The target is dimethyladenosine transferase from Actinomycetota.

Target sequence: MSQNDKQVSASREIAASAESLFKIVADASFHPVIDGSGTVRSSTGKSEPLRLGSKFGMNMKMGLPYRLTSTVVEFEQDRRIAWQHPGKHIWRYTFEPLDEVDGKPRTLVTETFDWAPSPIKFYIEGFGWPKRHKVNMAKTLEKLDAYVTNRASAL

Starting nanobody, numbered sequentially: QVQLVESGGGVVQPGRSLRLSCAASGSILRIDVDGWYRQAPGKQRELVASIIVEKGPTNYADSVKGRFTISRDNSKNTMYLQMNSLKPEDTAVYYCYAYALVWRNKDPGVFNLYWGQGTQVTVSS

The two are predicted to dock like this:
């Protein structure tokens, strides 16, 4: 389908419950901790759970510092959360519970960058952002895994 | 405040030309991309043309290629759409847009997407 041409994803199985992983991602104050791009510096808001319609700000740096405000546009508790940037492209997390291993929960976490709704697709594609985002999303999932499993987490 | 102000719309006969302008004003630090969308009655807003400011590449909808030309005067932060060989199906409200880093009273700036209020283009025989 044509809209699927405008999405890229990364996935990772993480030895944690969907509830615990969702809680981290649905709190904007943790975004700098798990960010794989190196551009998210801090959140502007308090540590509190996001929900449908929440607005939250991030202080960013990519050469120059700048700020973004995002809006949560998709929300299903412990299963899905997505937010829209000012350019109308969307970042989506899904959390699919898997069978337990040795009595411990596991979750397939997928992060998707979706720029189908963006009026600036030519800009996004012209700068090669989708390929770069896919690499950075895989890194974000690695950091999320490390944070929840305590594997070599950097403070 | 950032403002995008369109001008140059009007009523013309098929085969004629119009030149639209979009002047950007306000505390703009940088525009990364701007361009034109249009919306005909009962239809979804569709891309017409865009230009990446730093690099200069342009993009056009297939329906306007070879007839429309987008350009910029970077010293005036003004963008233009030269519309030649106009057809009745070009009738729409034309909106300029810009994706821009905008200066606030304090550092850092804020990236946002800005839209003009639109200018009517009517092509009628």
């Amino acid at each position: 389908m044509s809209q699927n041409d405008k999405q890229v994803s990364a996935s990772r199985e993480i030895a944690a419950s969907a509830e615990s992983l969702f809680k981290i991602v649905a709190d904007a104050s943790f975004h700098p901790v798990i960010d794989g791009s190196g551009t998210v510096r801090s959140s502007t808001g308090k540590s509190e759970p996001l929900r449908l319609g929440s607005k939250f700000g991030m202080n960013m740096k990519m050469g120059l510092p700048y700020r973004l405000t995002s809006t949560v546009v998709e929300f299903e508790q412990d299963r899905r959360i997505a937010w829209q940037h000012p350019g109308k492209h969307i970042w989506r997390y899904t959390f699919e519970p898997l069978d337990e291993v040795d009595g411990k929960p596991r979750t397939l976490v997928t992060e998707t960058f979706d720029w189908a709704p963006s009026p600036i697709k030519f800009y996004i594609e012209g700068f090669g952002w989708p390929k770069r985002h896919k690499v950075n999303m895989a890194k974000t999932l690695e950091k999320l895994d490390a944070y929840v499993t305590n594997r070599a987490s950097a403070l | 405040q950032v403002q995008l102000v369109e001008s140059g719309g009007g009523v013309v006969q098929p085969g004629r030309s119009l030149r639209l302008s979009c002047a950007a004003s306000g505390s703009i630090l940088r525009i990364d991309v701007d361009g034109w969308y249009r919306q005909a009655p009962g239809k979804q807003r569709e891309l017409v043309a865009s230009i990446i400011v730093e690099k200069g590449p342009t993009n056009y909808a297939d329906s306007v290629k070879g007839r429309f030309t987008i350009s910029r005067d970077n010293s005036k932060n003004t963008m233009y759409l030269q519309m030649n060989s106009l057809k009745p199906e070009d009738t729409a409200v034309y909106y300029c847009y810009a994706y821009a880093l905008v200066w606030r009273n304090k550092d850092p700036g804020v990236f946002n997407l800005y839209w003009g209020q639109g200018t009517q283009v009517t092509v009628s025989s």

All structures and binding outcomes here are computed predictions, with no experiments behind them.

## Candidate 1

What happens on mutating tyrosines 97 and 99 to phenylalanine in the binder's CDR3 loop?

Predicted binding is essentially unchanged, and the starting design remains the parent sequence. Both rings still meet target Ile120, and Phe99 keeps target Gly87 and Tyr123, suggesting that the hydroxyls are dispensable.

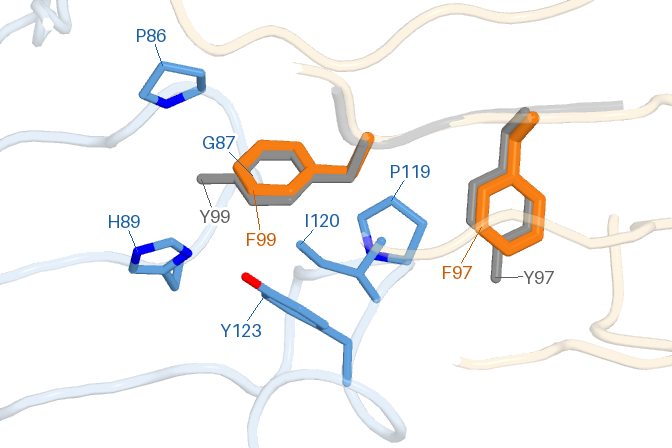
Tyrosines 97 and 99 (gray) to phenylalanine (orange), with target Gly87, Ile120 and Tyr123 (blue). Here and below, any dashes link polar atoms that lie close in one sampled model; the text counts only contacts that most of the models share.

## Candidate 2

What follows from aspartate 32 to glutamine (CDR1), serine 50 to tyrosine (CDR2) and glycine 109 to asparagine (CDR3)?

Predicted binding is much weaker. Despite new hydrogen bonds to the target backbone, binder Ile52 and Asn59 lose target Phe122, and binder Tyr99 loses target Tyr123. The lost aromatic packing may outweigh the gains.

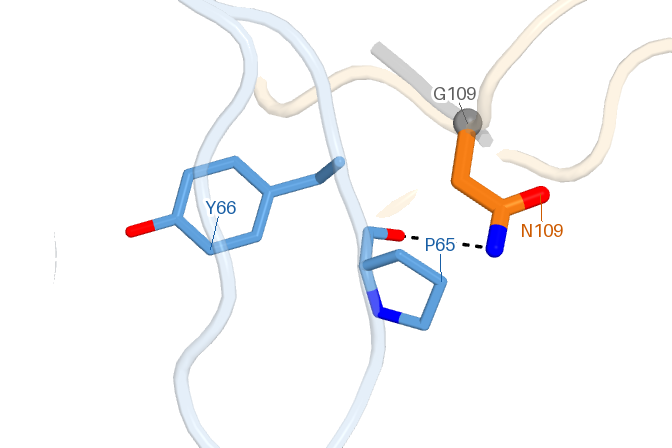
Glycine 109 to asparagine, with target Pro65 and Tyr66.

## Candidate 3

How do lysine 55 to arginine and proline 57 to serine, both in CDR2, fare?

This candidate is predicted to bind more tightly and becomes the parent sequence. Arg55 stays against target Phe127 and adds a hydrogen bond to the target's Gly126 backbone, while position 57 remains peripheral. That bond may help, though neither mutation is tested alone.

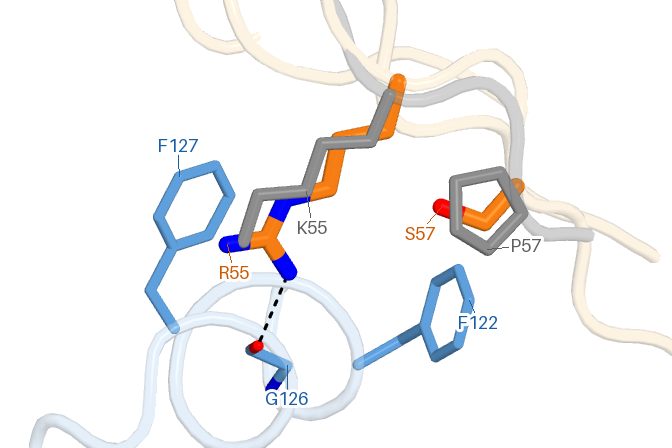
Lysine 55 to arginine and proline 57 to serine, with target Phe122, Gly126 and Phe127.

## Candidate 4

What about isoleucine 52 to valine, arginine 55 to lysine and asparagine 59 to tyrosine (CDR2), with phenylalanine 111 to asparagine (CDR3)?

Predicted binding is reduced. Val52 loses target Phe122 and Phe127, while Asn111 loses target Tyr66 and the backbone bond to Arg67. Lysine also bonds to target Gly126 here, so that bond does not require arginine.

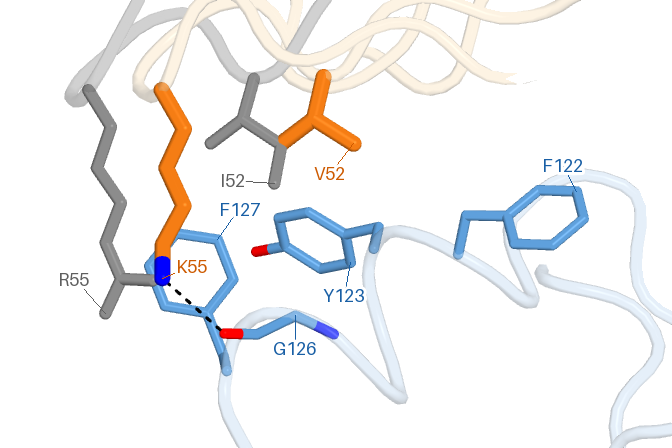
Isoleucine 52 to valine and arginine 55 to lysine, with target Phe122, Tyr123, Gly126 and Phe127.

## Candidate 5

What do valine 33 to glycine (CDR1) and leucine 113 to tyrosine (CDR3) do?

Predicted binding is greatly reduced, and the binder shifts position. Val33's packing against target Ile120 and Tyr123 disappears, as does Leu113's against target Pro119. These nonpolar contacts may help seat the nanobody.

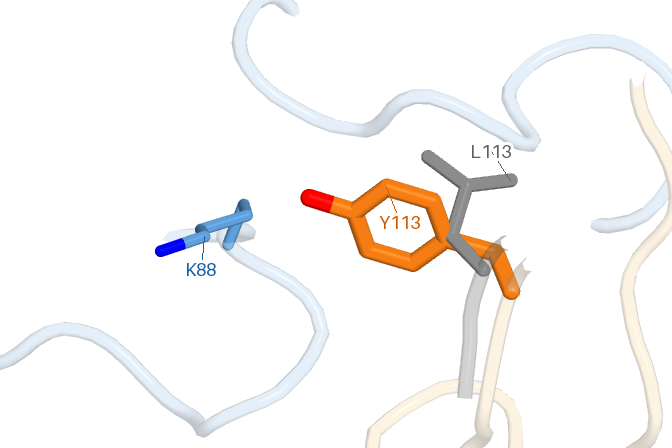
Leucine 113 to tyrosine, with target Lys88 and the old binder overlaid on the new pose.

## Candidate 6

What comes of arginine 55 to tyrosine and serine 57 to aspartate (CDR2), plus proline 108 to arginine and asparagine 112 to tyrosine (CDR3)?

The candidate is predicted to bind far more weakly. It cannot be placed reliably, so explanations are tentative: Arg55's hydrogen bond may be lost, and Arg108 could repel target Arg67.

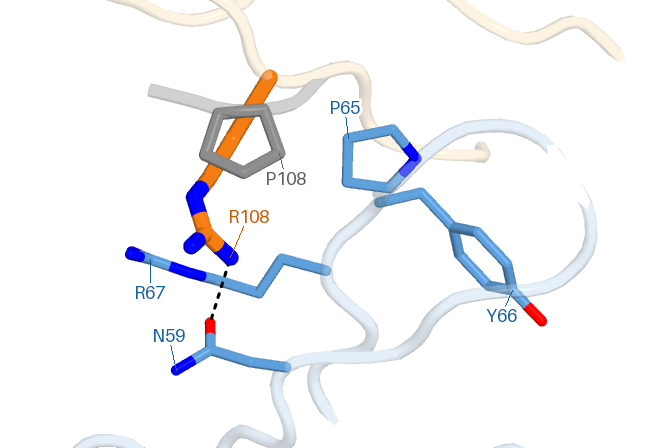
Proline 108 to arginine, with target Pro65, Tyr66 and Arg67.

## Candidate 7

How does the binder respond to aspartate 32 to leucine (CDR1), with aspartate 107 to glycine and valine 110 to glutamate (CDR3)?

Predicted binding is improved, and all three mutations carry forward. Where valine only grazed target Arg67, Glu110 lies against it and hydrogen-bonds to target Thr69, plausibly helped by charge attraction. Leu32 gives up a hydrogen bond to target Tyr123 but offers its ring a nonpolar surface.

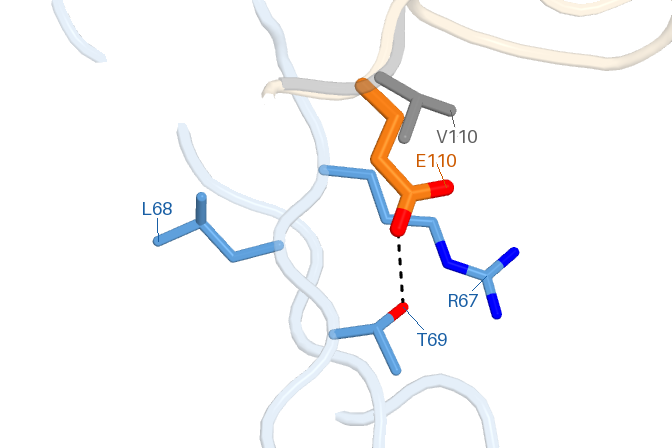
Valine 110 to glutamate, with target Arg67, Leu68 and Thr69.

## Candidate 8

What results from glutamate 54 to tyrosine (CDR2), with arginine 104 to threonine, glycine 109 to arginine and glutamate 110 to tyrosine (CDR3)?

Predicted binding is far weaker. Tyr54 gains target Phe127, but Glu110's interactions go, along with binder Phe111's backbone bond to target Arg67. Removing an acid and introducing Arg109 beside that positive residue may unsettle the loop.

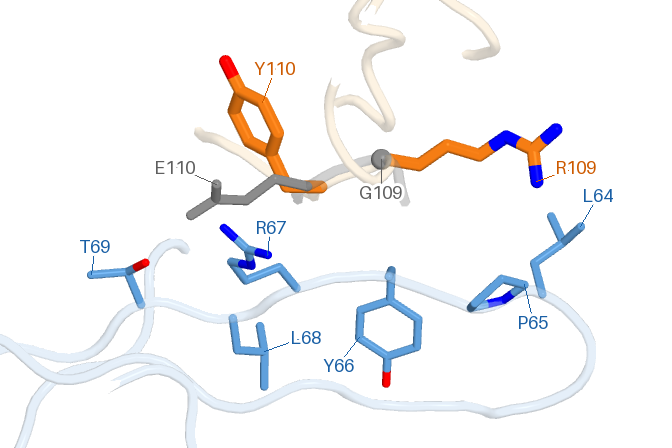
Glycine 109 to arginine and glutamate 110 to tyrosine, with target Tyr66, Arg67 and Thr69.

## Candidate 9

What about serine 50 to valine and threonine 58 to phenylalanine (CDR2), plus arginine 104 to glutamine and leucine 113 to serine (CDR3)?

The candidate is predicted to bind more weakly. Ser113 trades packing against target Lys88 and Pro119 for a hydrogen bond to the Pro86 backbone. This may be a poor exchange, even with Val50 now against target Phe122.

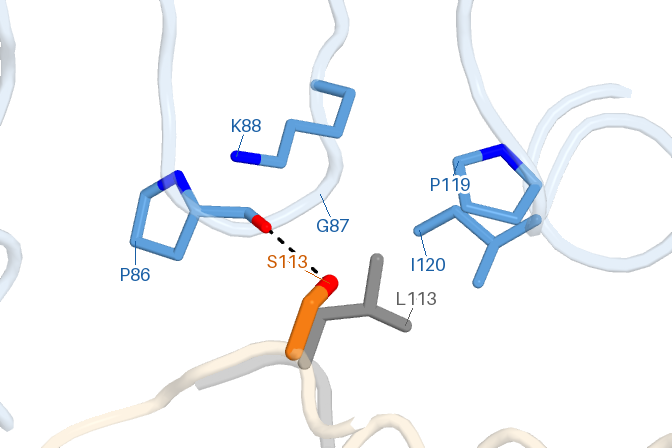
Leucine 113 to serine, with target Pro86, Lys88 and Pro119.

## Candidate 10

How does isoleucine 52 to threonine (CDR2) fare alongside tyrosine 97 to glycine and leucine 113 to methionine (CDR3)?

Predicted binding is sharply reduced. Gly97 makes no lasting contact, and Arg55 loses its bond to target Gly126. Yet Thr52 keeps its aromatic partners and Met113 still meets target Pro119, so contacts only partly explain the drop.

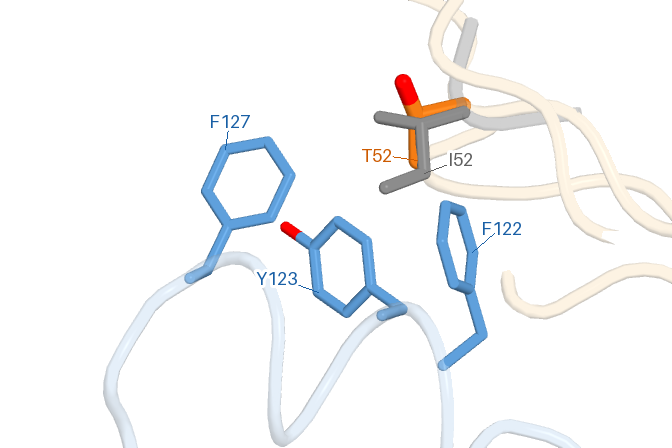
Isoleucine 52 to threonine, with target Phe122, Tyr123 and Phe127.

## Candidate 11

What follows from serine 50 to glutamine (CDR2) and arginine 104 to alanine (CDR3)?

Predicted binding is weaker, although Gln50 reaches target Phe122. Alanine removes a positive charge near target Arg67 but also the packing against it, which may matter more.

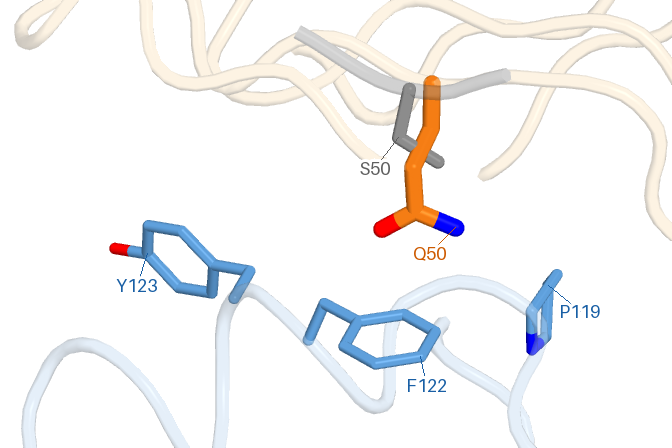
Serine 50 to glutamine, with target Pro119, Phe122 and Tyr123.

## Candidate 12

What happens with leucine 32 to tyrosine (CDR1), isoleucine 52 to threonine (CDR2), and tyrosine 99 to aspartate and glutamate 110 to proline (CDR3)?

Predicted binding is much weaker, and no dependable arrangement emerges. Possibly aspartate is ill-suited beside the target's nonpolar Ile120, or proline distorts the stretch that pairs with target Arg67.

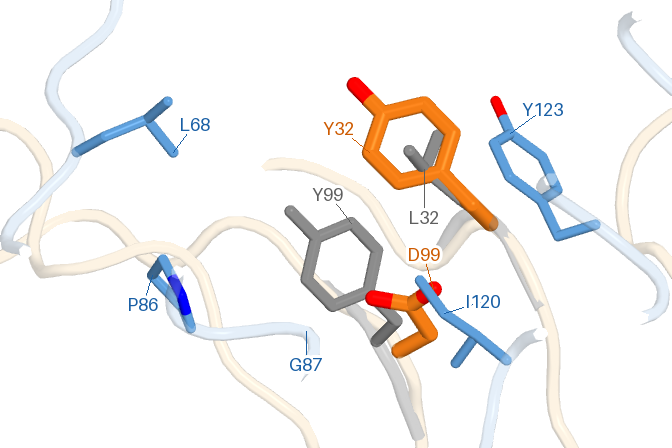
Leucine 32 to tyrosine and tyrosine 99 to aspartate, overlaid on the earlier pose, with target Gly87, Ile120 and Tyr123.

## Candidate 13

What do leucine 29 to phenylalanine (CDR1) and phenylalanine 111 to glutamine (CDR3) do?

Predicted binding is about the same, so the parent sequence stays. Phe29 gains target Leu64, perhaps offsetting the loss of target Leu68 at position 111. Gln111 retains target Tyr66 and the backbone bond to Arg67.

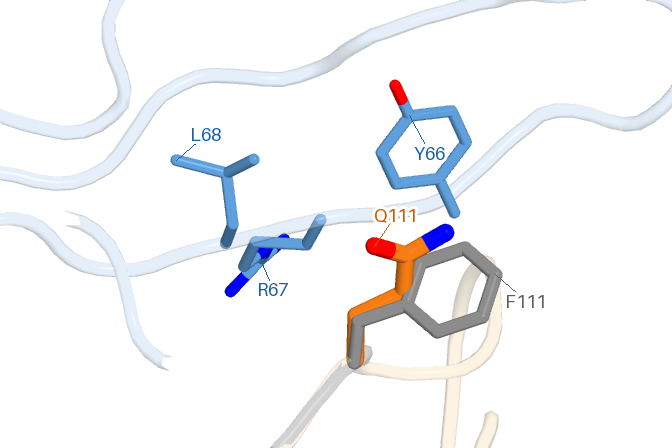
Phenylalanine 111 to glutamine, with target Tyr66, Arg67 and Leu68.

## Candidate 14

How about leucine 32 to glycine (CDR1) with isoleucine 52 to valine (CDR2)?

Predicted binding is reduced. Gly32 only brushes target Tyr123, and Arg55 loses its bond to target Gly126. Val52 keeps its aromatic partners, though the smaller side chains may fit this helix less snugly.

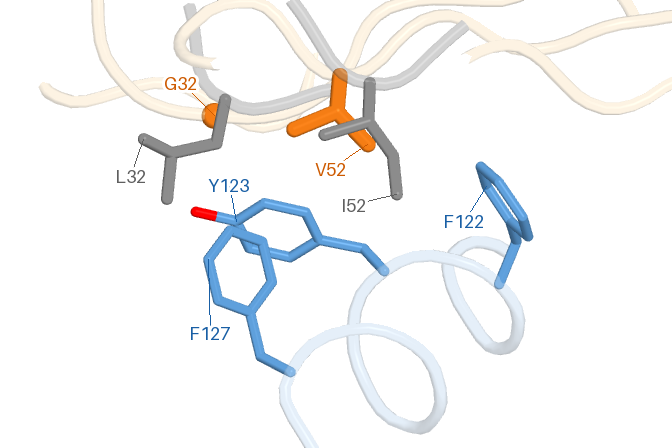
Leucine 32 to glycine and isoleucine 52 to valine, with target Phe122, Tyr123 and Phe127.

## Candidate 15

What comes of leucine 29 to phenylalanine (CDR1), with tyrosine 99 to phenylalanine, glycine 109 to leucine and phenylalanine 111 to glutamine (CDR3)?

Predicted binding is stronger, making this the parent sequence. Binder Phe29, Phe99 and Leu101 gain target Leu64, Tyr123 and Tyr66, respectively. The backbone bonds to target Arg67 persist, although Glu110 loses its contacts. The other mutations made little difference in candidates 1 and 13, which points to Leu109 or the combination.

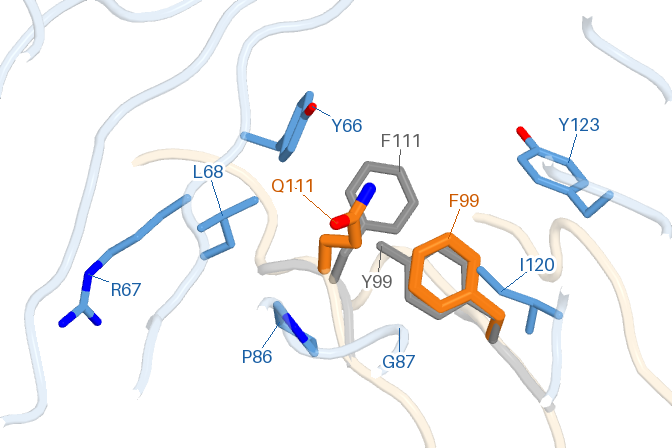
Phenylalanine 111 to glutamine and tyrosine 99 to phenylalanine, with target Tyr66, Arg67, Ile120 and Tyr123.

## Candidate 16

What results from arginine 55 to asparagine (CDR2), with tyrosine 97 to leucine and arginine 104 to lysine (CDR3)?

Predicted binding is roughly unchanged, and the mutations are dropped. Asn55 loses the bond to target Gly126, Leu97 meets target Pro119 instead of Ile120, and Lys104 makes no stable contact. New packing elsewhere, including Leu109 against target Tyr66, may compensate.

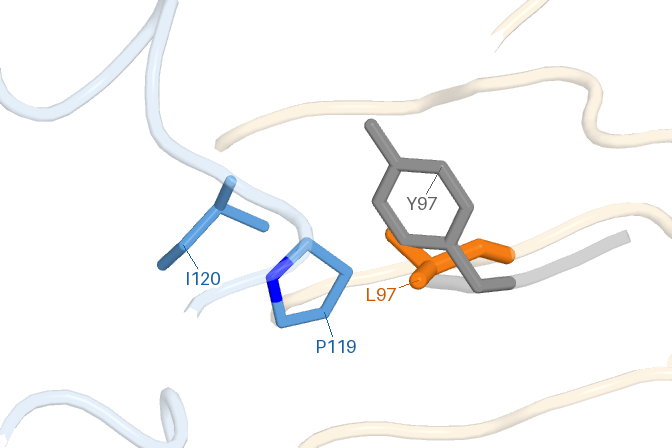
Tyrosine 97 to leucine, with target Pro119 and Ile120.

## Candidate 17

How do threonine 58 to serine (CDR2) and asparagine 112 to alanine (CDR3) fare?

Predicted binding is similar, and the parent sequence stands. Before and after, these positions merely skim target Phe122 and Pro86, respectively, which probably explains their tolerance.

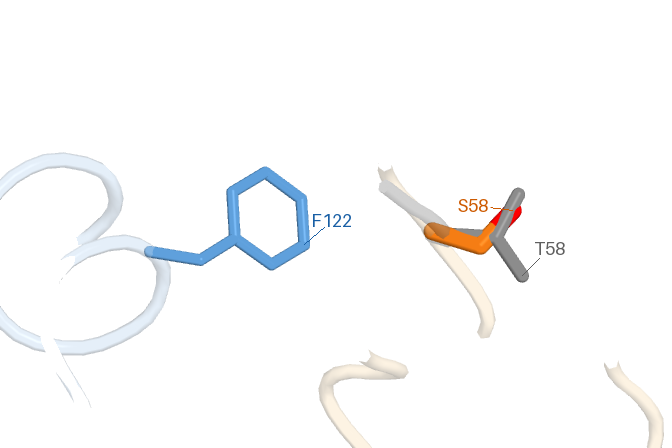
Threonine 58 to serine, with target Phe122.

## Candidate 18

What happens with phenylalanine 29 to serine (CDR1) and glutamine 111 to histidine (CDR3)?

The candidate is predicted to bind more weakly. Ser29 loses target Leu64, while His111 keeps target Tyr66 but loses the backbone bond to Arg67. Either loss could contribute.

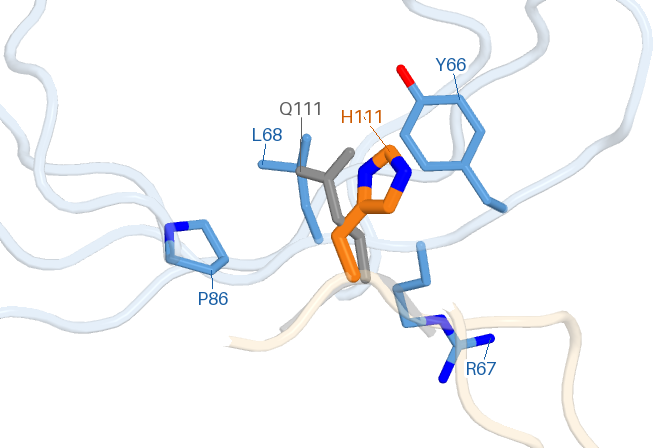
Glutamine 111 to histidine, with target Tyr66, Arg67 and Leu68.

## What the predictions favor

Candidate 15 is the best overall and is predicted to bind far more tightly than the starting design.

Final sequence: QVQLVESGGGVVQPGRSLRLSCAASGSIFRILVDGWYRQAPGKQRELVASIIVERGSTNYADSVKGRFTISRDNSKNTMYLQMNSLKPEDTAVYYCYAFALVWRNKGPLEQNLYWGQGTQVTVSS

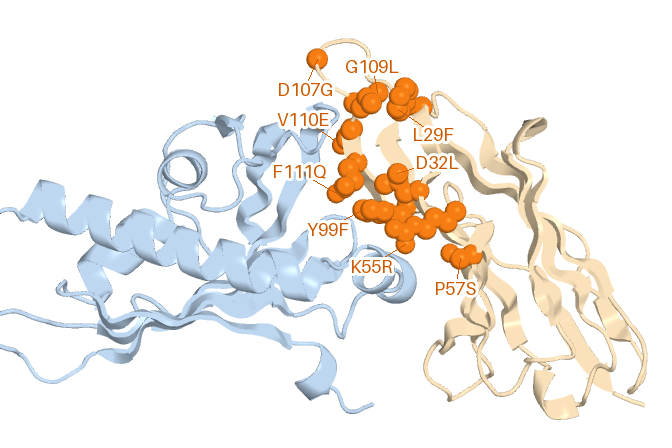
The final complex, with the target pale blue, the binder pale orange and side chains changed from the start as orange spheres.

The predictions favor nonpolar cover for target Pro119, Ile120 and the helical Phe122, Tyr123 and Phe127. The binder supplies aliphatic side chains at 32, 33, 52 and 113, aromatic rings at 97 and 99, and framework Tyr37 and Trp115. A long side chain at 55 reaches the target's Gly126 backbone, though that bond appears replaceable.

Along the target strand, they favor backbone pairing of binder 109 and 111 with target Arg67. Phenylalanine or glutamine at 111 supports this, whereas candidates carrying asparagine or histidine there lose that position's bond. Nearby, binder Phe29 and Pro108 offer nonpolar surfaces to target Leu64, Pro65 and Tyr66.

Because mutations come in groups, individual blame is uncertain. Still, the predictions disfavor glycine at 32, 33 or 97, shrinking Ile52, enlarging Ser50, replacing Leu113, putting an acid at 99 and swapping Arg104 for a neutral residue.